# Reading a nanobody interface on a four-helix bundle, mutation by mutation

The target is a bacterial four-helix bundle protein, possibly one domain of a longer sequence. The binder is a nanobody of 120 residues, a single antibody domain that reaches its target mostly through three loops, CDR1, CDR2 and CDR3. Both chains are numbered sequentially from their first residue.

Target sequence: MNKITKFEDLLVWQEAMDLVESTYKIFNSSRDYGFLNQIQRSAVSIPSNIAEGYERQTSKEFVQYLYISKGSCGEYRTQLYISRRLNKIEQENFEFLLNKSQKISAMLVKLIKTRRENFS

Starting nanobody: QVQLQESGGGLVQAGGSLRLSCAASGSTALINVTGWYRQAPGKEREFVAGIRSFFRTYYADSVKGRFTISRDNDTVYLQMNSLKPEDTAVYYCAASRSSRALGSDEYDYWGQGTQVTVSS

In silico complex, binder last:
């Protein structure tokens, strides 16, 4: 078990970075730049908010940013469903990204719970 | 759906260097982790080095400072310097869709292996 001394040590941050890279690779050939911009922004927001919250002063602030990151997971997942329904993504790639985004959201819930239990 | 091809193995004197390459083809957007493993005759396969999204690298203690893993597009390299006879093994490239595959046998795709022999 690795000690957490910086946000790069957080497994959820690492998973979110993987999601970002996979999103860019999978949508690399898209010419729907409006949609592409939206899903890339949502993906990047996930690890960005985790990192920003970690750098804040308190656990309460960290939790606030973890909720914002979780919201970005929901936005991303919505865009992913849209992409599949409009045939912008192959089924195998969709399932891969969907699974990873859901895992990240679950990890955020667990981290939020742990941090809230330590407020008192 | 992913094929991995190793190259660059061979015979080298102790203190020498070799550079291994692992070229990935197919559904490479699904790969989050690529690693090098090695297996000497009569021994268990062991982790050598891994690379993850955005060039994050990991090394076994036995090779830190001597080996460098890097990636260019879908090709992963292992630069092996200051080679020792105990580095003699078949080196395997492995790739995983899972971020928790580092240091485990749960890789989804494996190459055929390339022999590295370090003479004293």
């Amino acid at each position: 078990m690795n000690k957490i001394t910086k946000f790069e040590d957080l497994l959820v941050w690492q998973e979110a970075m993987d999601l970002v890279e996979s999103t860019y690779k999978i949508f690399n050939s898209s010419r729907d730049y409006g949609f592409l911009n939206q899903i890339q922004r949502s993906a990047v927001s996930i690890p960005s908010n985790i990192a920003e919250g970690y750098e804040r002063q308190t656990s309460k602030e960290f939790v606030q940013y973890l909720y914002i990151s979780k919201g970005s997971c929901g936005e991303y997942r919505t865009q992913l469903y849209i992409s599949r329904r409009l045939n912008k993504i192959e089924q195998e790639n969709f399932e891969f990204l969907l699974n990873k985004s859901q895992k990240i959201s679950a990890m955020l819930v667990k981290l939020i719970k742990t941090r809230r239990e330590n407020f008192s | 759906q992913v094929q991995l091809q190793e190259s660059g193995g061979g015979l080298v004197q102790a203190g020498g260097s070799l550079r291994l390459s692992c070229a990935a083809s197919g559904s490479t957007a699904l790969i989050n982790v690529t690693g090098w493993y090695r297996q000497a005759p009569g021994k268990e396969r062991e982790f050598v080095a891994g690379i993850r999204s955005f060039f994050r690298t990991y090394y076994a203690d036995s090779v830190k400072g001597r080996f460098t893993i890097s990636r260019d597009n879908d090709t992963v390299y292992l630069q092996m310097n200051s080679l020792k006879p105990e580095d003699t093994a078949v080196y395997y490239c492995a790739a995983s869709r899972s971020s928790r595959a580092l240091g485990s046998d749960e890789y989804d795709y494996w190459g055929q292996g390339t022999q590295v022999t370090v003479s004293s």

Structures and outcomes alike were computed, not measured in a laboratory, so every statement about binding below is a prediction.

## The site

The nanobody was modelled against helical surface from two stretches of the target, one running from Trp13 to Ile26 and the other from Glu92 to Lys100. The surface is mixed. Glu15, Asp18, Glu21 and Glu92 are acidic, Lys25 and Lys100 are basic, and Trp13, Met17, Val20, Ile26 and Phe96 offer greasy patches.

In the starting model, CDR1 placed Leu30 against Glu92, Asn93 and Phe96, while Asn32 hydrogen-bonded to Ser22 and Lys100. In CDR2, Arg52 formed a salt bridge with Asp18, Ser53 hydrogen-bonded to the same residue, and Phe54 lay on Met17, Val20 and Glu21. In CDR3, Arg97 covered Phe96. The framework helped too, with Arg71 in a salt bridge to Glu21.

Each mutant below is compared with the reference, the best design so far.

## F55G

Phe55 sits in CDR2, next to Phe54, but made no steady contact with the target. This mutation swapped its large aromatic ring for glycine, which has no side chain.

The predicted affinity of the F55G mutant, set against the reference, came out far behind, and the starting design remained the reference. The model could not settle on a reliable placement for Gly55. The contacts don't explain the drop, since Phe55 had none to lose.

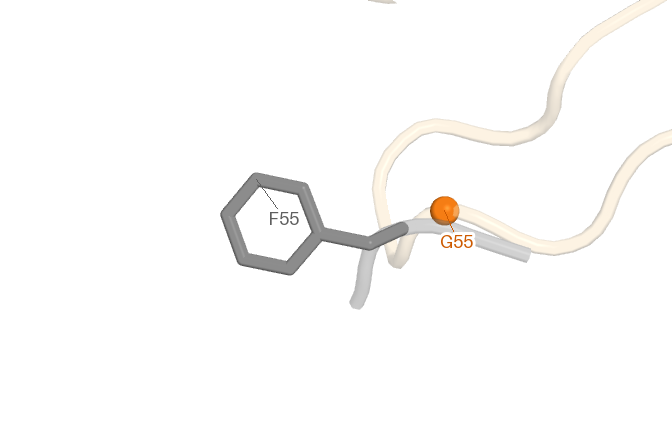
F55G, with the old side chain in gray and the new residue in orange; no target residue (blue in these close-ups) is near enough to be drawn. In every panel, a dashed line is a polar contact in that particular model; the text counts only contacts that most of the models share.

## S27N, S98D and R100S

Three mutations came together. Ser27, in CDR1, only grazed the target's Glu92. In CDR3, Ser98 had no steady contact and Arg100 only brushed Lys103.

Computed for S27N, S98D and R100S together: tighter binding to the target. All three were carried into the new reference. Asn27 now hydrogen-bonded to Asn93, and Asp98 formed a salt bridge with Lys103, though it also lay near the like-charged Glu15. Ser100 touched Glu15 and Lys103 lightly. A likely reason is better charge matching around Lys103, but the trial cannot divide the credit among the three.

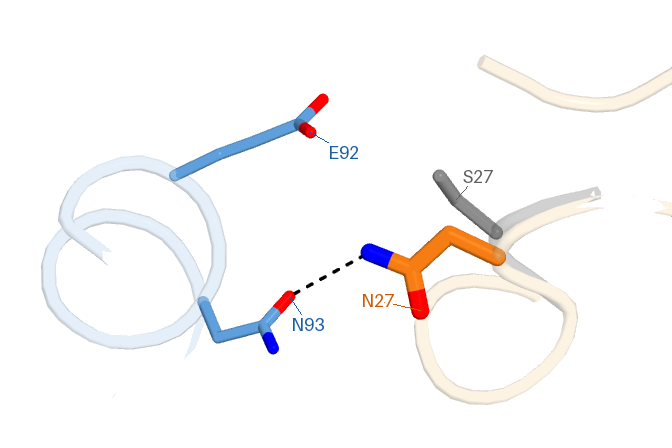
S27N beside target residues Glu92 and Asn93.

## R52K, F54I and R97D

This mutant changed three contact residues. In CDR2, Arg52 hydrogen-bonded to Gln14 and made salt bridges with Glu15 and Asp18, while Phe54 packed against Met17 and Glu21. In CDR3, Arg97 lay on Phe96.

Per the model, binding after these mutations moved sharply downward relative to the reference, which stayed as it was. None of the new side chains had a dependable modelled position, so no new contacts can be read. One plausible factor is R97D, which puts a negative charge where a positive one had been, but the three changes cannot be separated.

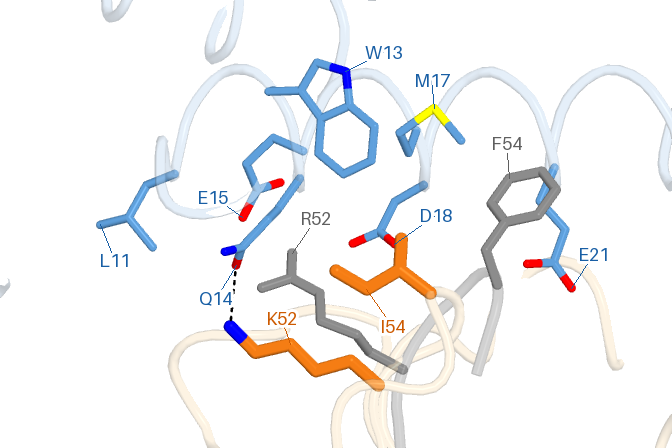
R52K and F54I, near target residues Trp13, Gln14, Glu15, Met17, Asp18 and Glu21.

## N27S and L30P

Both mutations fell in CDR1. Asn27 was hydrogen-bonded to Asn93, and Leu30 packed against Glu92 and Phe96. The first mutation restored the original serine; the second brought in proline, which restricts the backbone.

Carrying N27S and L30P, the binder was predicted to bind far worse than the reference, so neither mutation was kept. The modelled pose was too uncertain to show what replaced the old contacts. Proline's rigidity may have disturbed the loop, although the loss of Asn27 could also have contributed.

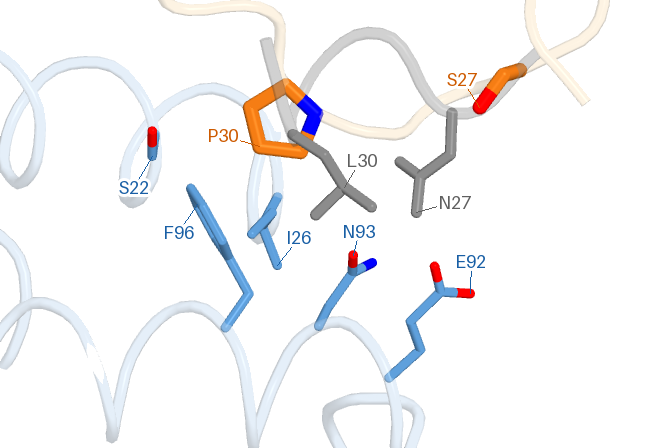
N27S and L30P, near target residues Ser22, Ile26, Glu92, Asn93 and Phe96.

## F55G, in the current reference

The same mutation was tried again, now alongside Asn27, Asp98 and Ser100. Phe55 still had no steady contact with the target.

With F55G, binding came out stronger than for the reference in the prediction, and Gly55 was carried forward. Gly55 itself touched nothing steadily. Around it, Leu30 gained packing on Asn93 and Phe54's backbone hydrogen-bonded to Glu21, while Ala29 lost contacts with Ser22 and Ile26 and Ser53 lost a hydrogen bond to Glu21. The same change had opposite predicted effects in two backgrounds, and these mixed shifts don't fully explain why.

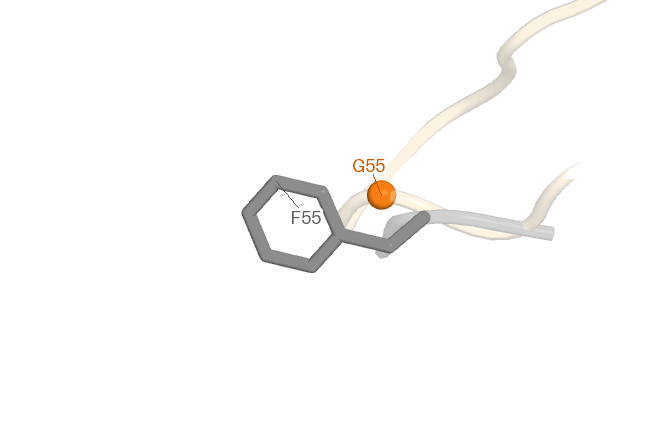
F55G in the updated design, again with no target residue close enough to be drawn.

## Y58R

Tyr58, near the end of CDR2, brushed Gln14 without settling on it. The mutation replaced its aromatic ring with a long, positively charged side chain.

The predicted affinity of the Y58R mutant fell far behind that of the reference, which was kept. Arg58 found no steady partner. Elsewhere, Asn27 lost a hydrogen bond to Glu92 and Leu30 lost packing on Asn93, while Ala29 gained contacts with Ser22, Lys25 and Ile26. Tyr58's own contact was too slight to account for so large a drop.

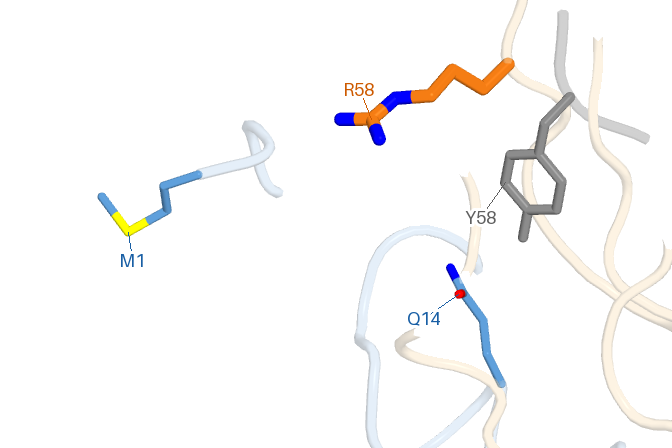
Y58R, with target residues Met1 and Gln14.

## L30F

In the reference, CDR1's Leu30 packed against Glu92, Asn93 and Phe96. Phenylalanine keeps the greasy character but adds a bulkier, flat ring.

Computed for L30F: much weaker binding to the target. The reference did not change. Phe30 packed on the same three residues, yet Asn27 lost its hydrogen bond to Glu92 and Phe54 lost packing on Val20. The likely problem is size: the larger ring may fit only by shifting its neighbours.

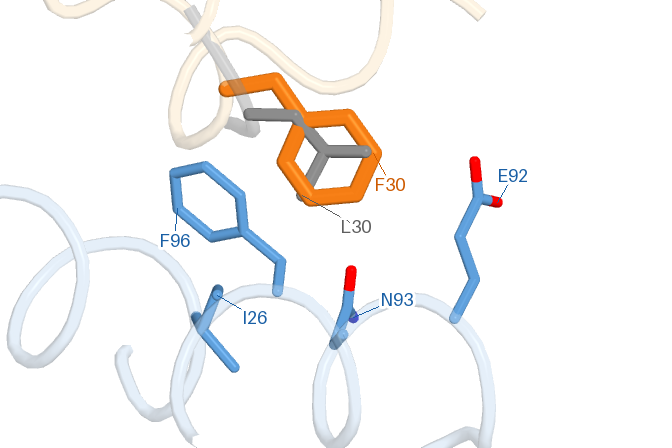
L30F against target residues Ile26, Glu92, Asn93 and Phe96.

## L30I and S53D

Here Leu30 became isoleucine, a greasy residue of the same size but different branching. In CDR2, Ser53 became aspartate. Ser53 had hydrogen-bonded to Asp18, through both its side chain and its backbone, and had packed on Asp18 and Glu21.

Per the model, binding with L30I and S53D moved far downward from the reference, and both were dropped. Ile30 kept only Phe96. Asp53 gained a salt bridge with Lys25 but lost its links to Asp18 and sat close to Glu21, another negative charge. That repulsion probably hurt, though L30I may have added to the loss.

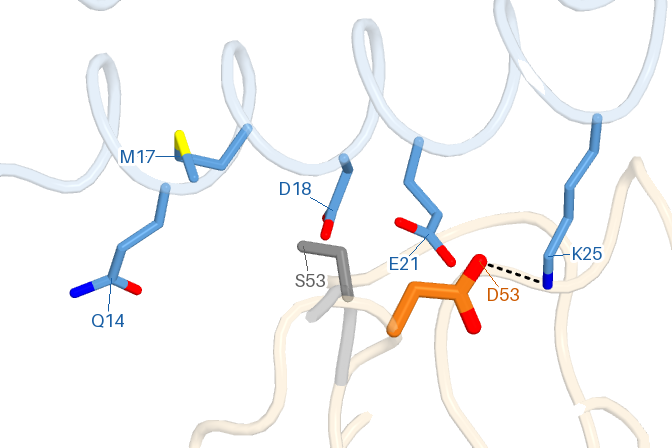
S53D among target residues Gln14, Met17, Asp18, Glu21 and Lys25.

## S99G and D105S

Both mutations were in CDR3. Ser99 hydrogen-bonded to Asp18, while Asp105 made no steady contact with the target.

Carrying S99G and D105S, the binder was predicted to bind better than the reference, and both entered the new one. Gly99 only skimmed Glu15 and Asp18, and Ser105 still touched nothing steadily. Ser100, however, gained a hydrogen bond to Lys103. That may have offset the bond lost at position 99, but the contacts do not show which mutation mattered.

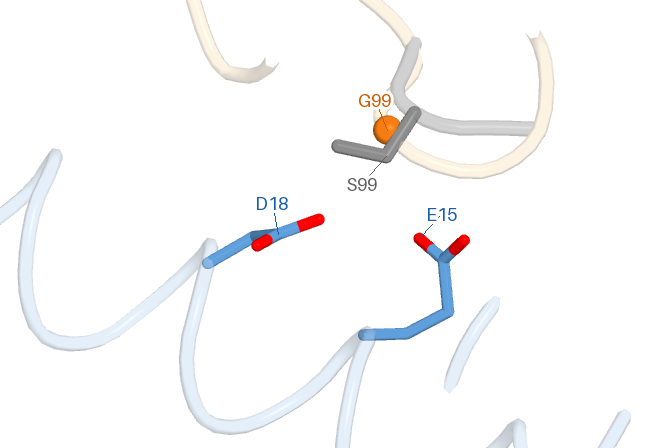
S99G near target residues Glu15 and Asp18.

## L30I

This mutant tested isoleucine at position 30 by itself. Leu30 was packing on Glu92 and Phe96.

With L30I, predicted binding came out weaker than for the reference, which kept its leucine. Ile30 still packed on Phe96 but no longer on Glu92. Since the two side chains are equally greasy, the difference probably lies in shape.

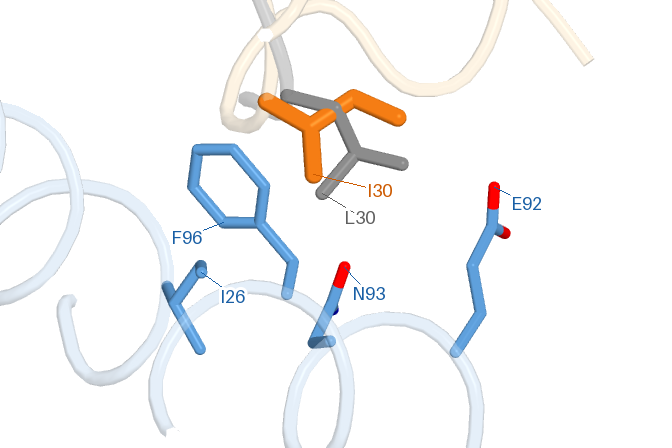
L30I, with target residues Ile26, Glu92, Asn93 and Phe96.

## R52S and D98L

Two charged residues were replaced. CDR2's Arg52 hydrogen-bonded to Gln14 and formed salt bridges with Glu15 and Asp18. CDR3's Asp98 was paired with Lys103, despite the nearby Glu15.

The predicted affinity of the R52S and D98L mutant was far behind the reference, so both charges were retained. The model gave no trustworthy position for either new side chain. Neither serine nor leucine can form a salt bridge, which likely explains part of the loss.

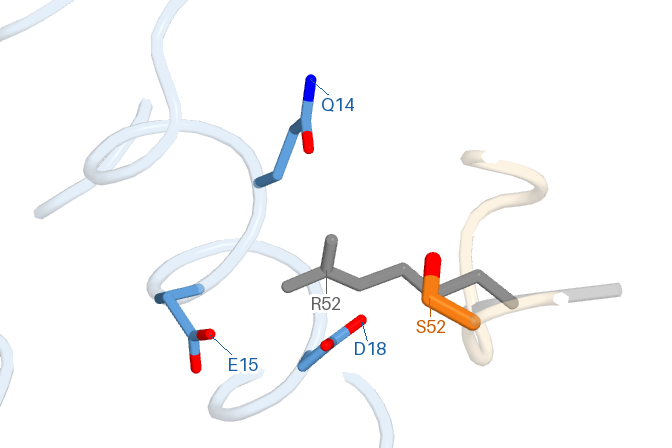
R52S beside target residues Gln14, Glu15 and Asp18.

## R56Y and S100A

Arg56, in CDR2, packed on Trp13. Ser100, in CDR3, hydrogen-bonded to Lys103. They became tyrosine and alanine.

Computed for R56Y and S100A: much weaker binding to the target, with the reference unchanged. Tyr56 hydrogen-bonded to Asp9 and packed on Gln14, and Ala100's backbone hydrogen-bonded to Glu15. Meanwhile Arg52 and Ser53 both lost packing on Asp18. Alanine's side chain cannot hydrogen-bond, which fits the loss of the Lys103 contact, but the pair cannot be untangled.

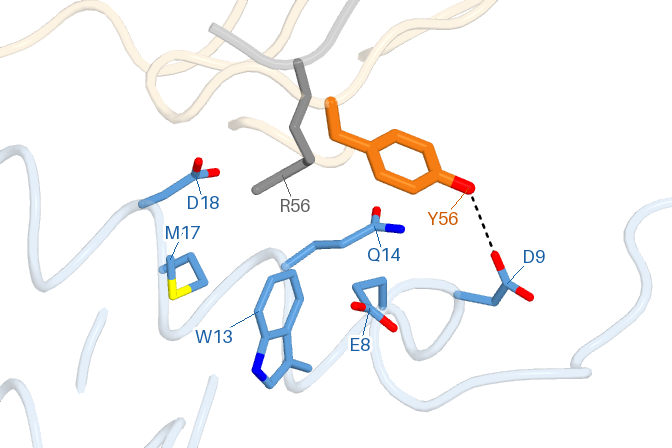
R56Y, with target residues Asp9, Trp13, Gln14, Met17 and Asp18.

## S53Y, R97M and S100L

This mutant made three contact residues bulkier or greasier. Ser53 bonded to Asp18 and packed on Glu21. Arg97 lay on Phe96, with its backbone hydrogen-bonded to Lys100. Ser100 was bonded to Lys103.

Per the model, binding moved steeply downward relative to the reference, and all three mutations were discarded. No reliable pose emerged for the new residues. A likely contributor is the loss of polar groups near charged target residues, with blame shared among the changes.

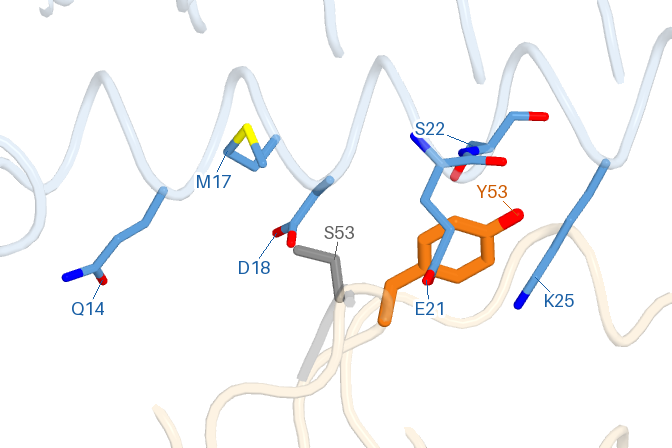
S53Y laid onto the earlier design's pose, near target residues Gln14, Met17, Asp18, Glu21, Ser22 and Lys25.

## S53Y and R56L

Tyrosine at position 53 returned, this time with leucine replacing Arg56. Ser53 still held Asp18, and Arg56 still packed on Trp13.

Carrying S53Y and R56L, the binder was predicted to bind worse than the reference, so the mutations went no further. Tyr53 packed on Glu21 but lost Asp18, and Leu56 moved to Gln14. Phe54 picked up Trp13 while losing Val20 and Glu21. Tyrosine's bulk may have pushed this part of CDR2 out of place.

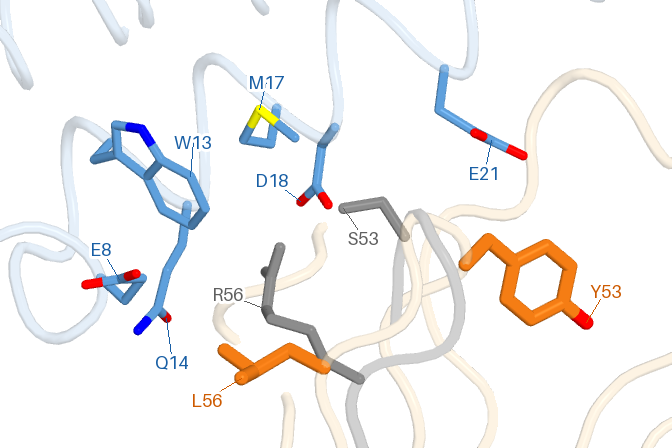
S53Y and R56L, with target residues Trp13, Gln14, Met17, Asp18 and Glu21.

## F54N and R97N

Both mutations introduced asparagine, a small polar residue. Phe54 packed on Met17, Val20 and Glu21, and its backbone hydrogen-bonded to Glu21. Arg97 packed on Phe96.

With F54N and R97N, predicted binding came out far weaker than for the reference, which stood. The new residues could not be placed with confidence. Asparagine is a poor substitute for an aromatic ring on Met17 and Val20, a probable part of the cause.

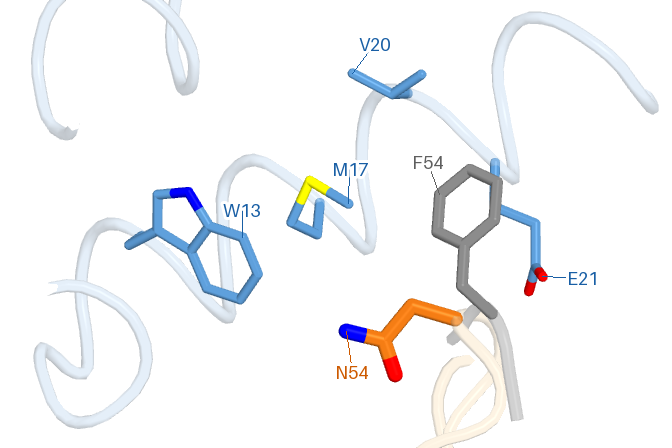
F54N laid onto the earlier design's pose, near target residues Trp13, Met17, Val20 and Glu21.

## A29V

Ala29, in CDR1, made light contact with Ser22, Lys25, Ile26 and Phe96. Valine is slightly larger and greasier.

The predicted affinity of the A29V mutant came out behind the reference, and alanine was kept. Val29 did pack on Ile26, but Arg52 and Ser53 lost packing on Asp18, and Phe54 shifted towards Trp13, Gln14 and Asp18. The added bulk probably cost more in CDR2 than it earned in CDR1.

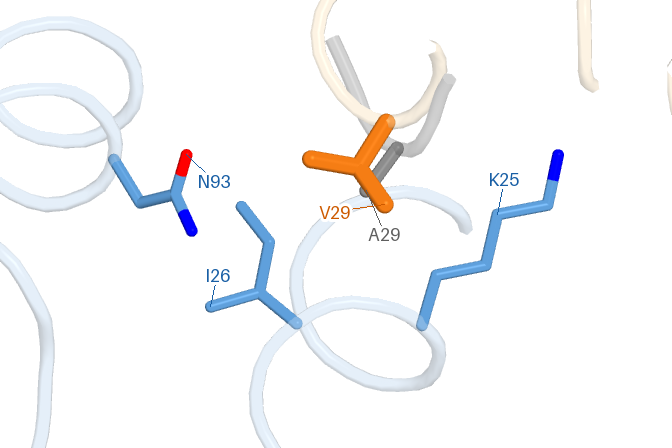
A29V near target residues Lys25, Ile26 and Asn93.

## R52K, F54Y and R56K

Three CDR2 residues changed to close relatives. Arg52 held Gln14, Glu15 and Asp18; Phe54 packed on Met17, Val20 and Glu21; Arg56 packed on Trp13.

Computed for R52K, F54Y and R56K: much weaker binding to the target, leaving the reference in place. Lys52 kept only its hydrogen bond to Gln14, Tyr54 moved to Trp13, Gln14 and Met17, and Lys56 lost steady contact. Lysine carries the same charge as arginine but has fewer groups for hydrogen bonding, which may explain the weaker grip at position 52.

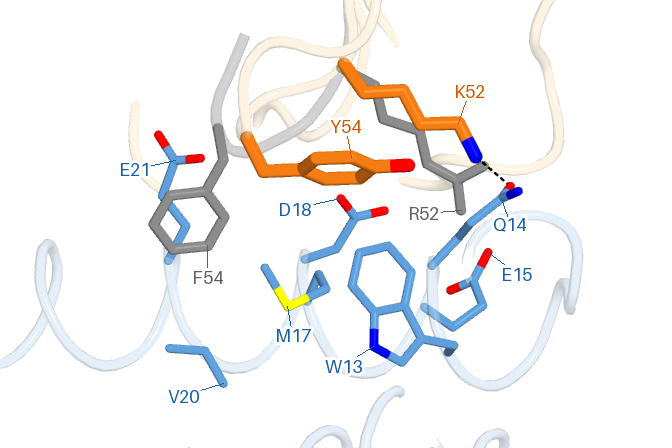
R52K and F54Y among target residues Trp13, Gln14, Glu15, Met17, Asp18, Val20 and Glu21.

## The best design

The overall best was the reference set by S99G and D105S. It also carries S27N, F55G, S98D and R100S, and is predicted to bind far better than the starting nanobody.

Final nanobody: QVQLQESGGGLVQAGGSLRLSCAASGNTALINVTGWYRQAPGKEREFVAGIRSFGRTYYADSVKGRFTISRDNDTVYLQMNSLKPEDTAVYYCAASRDGSALGSSEYDYWGQGTQVTVSS

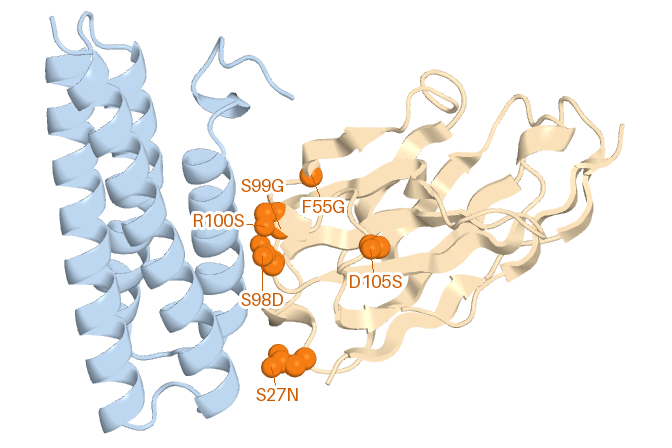
The whole final complex, with the target in pale blue, the binder in pale orange and the side chains that differ from the start as orange spheres.

## What this target wants from a binder

The predictions favor a CDR2 that pairs charge with grease. Arginine at position 52 suits Gln14, Glu15 and Asp18, and phenylalanine at 54 suits Met17 and Val20; every replacement lost, though always in combination. Position 53 favors a small, uncharged polar residue: aspartate and tyrosine both appeared in losing mutants. Arginine at 56, over Trp13, also looks worth keeping, with the same caution about combined changes.

In CDR1, leucine at 30 has the clearest support, since isoleucine and phenylalanine each lost on their own. Alanine at 29 was favored over valine. Asparagine at 27 can reach Glu92 and Asn93, but its separate value was not isolated.

In CDR3, the favored pattern is arginine at 97 over Phe96, with aspartate at 98 and serine at 100 facing Lys103. Those roles fit the contacts, but no single change tested them.

What to avoid is added bulk at 29 or 30, negative charge beside Glu21, and the loss of charged partners for Asp18 and Lys103. Residues without steady contacts also deserve care: Y58R was predicted to be costly, and F55G changed from harmful to helpful as the surrounding design changed.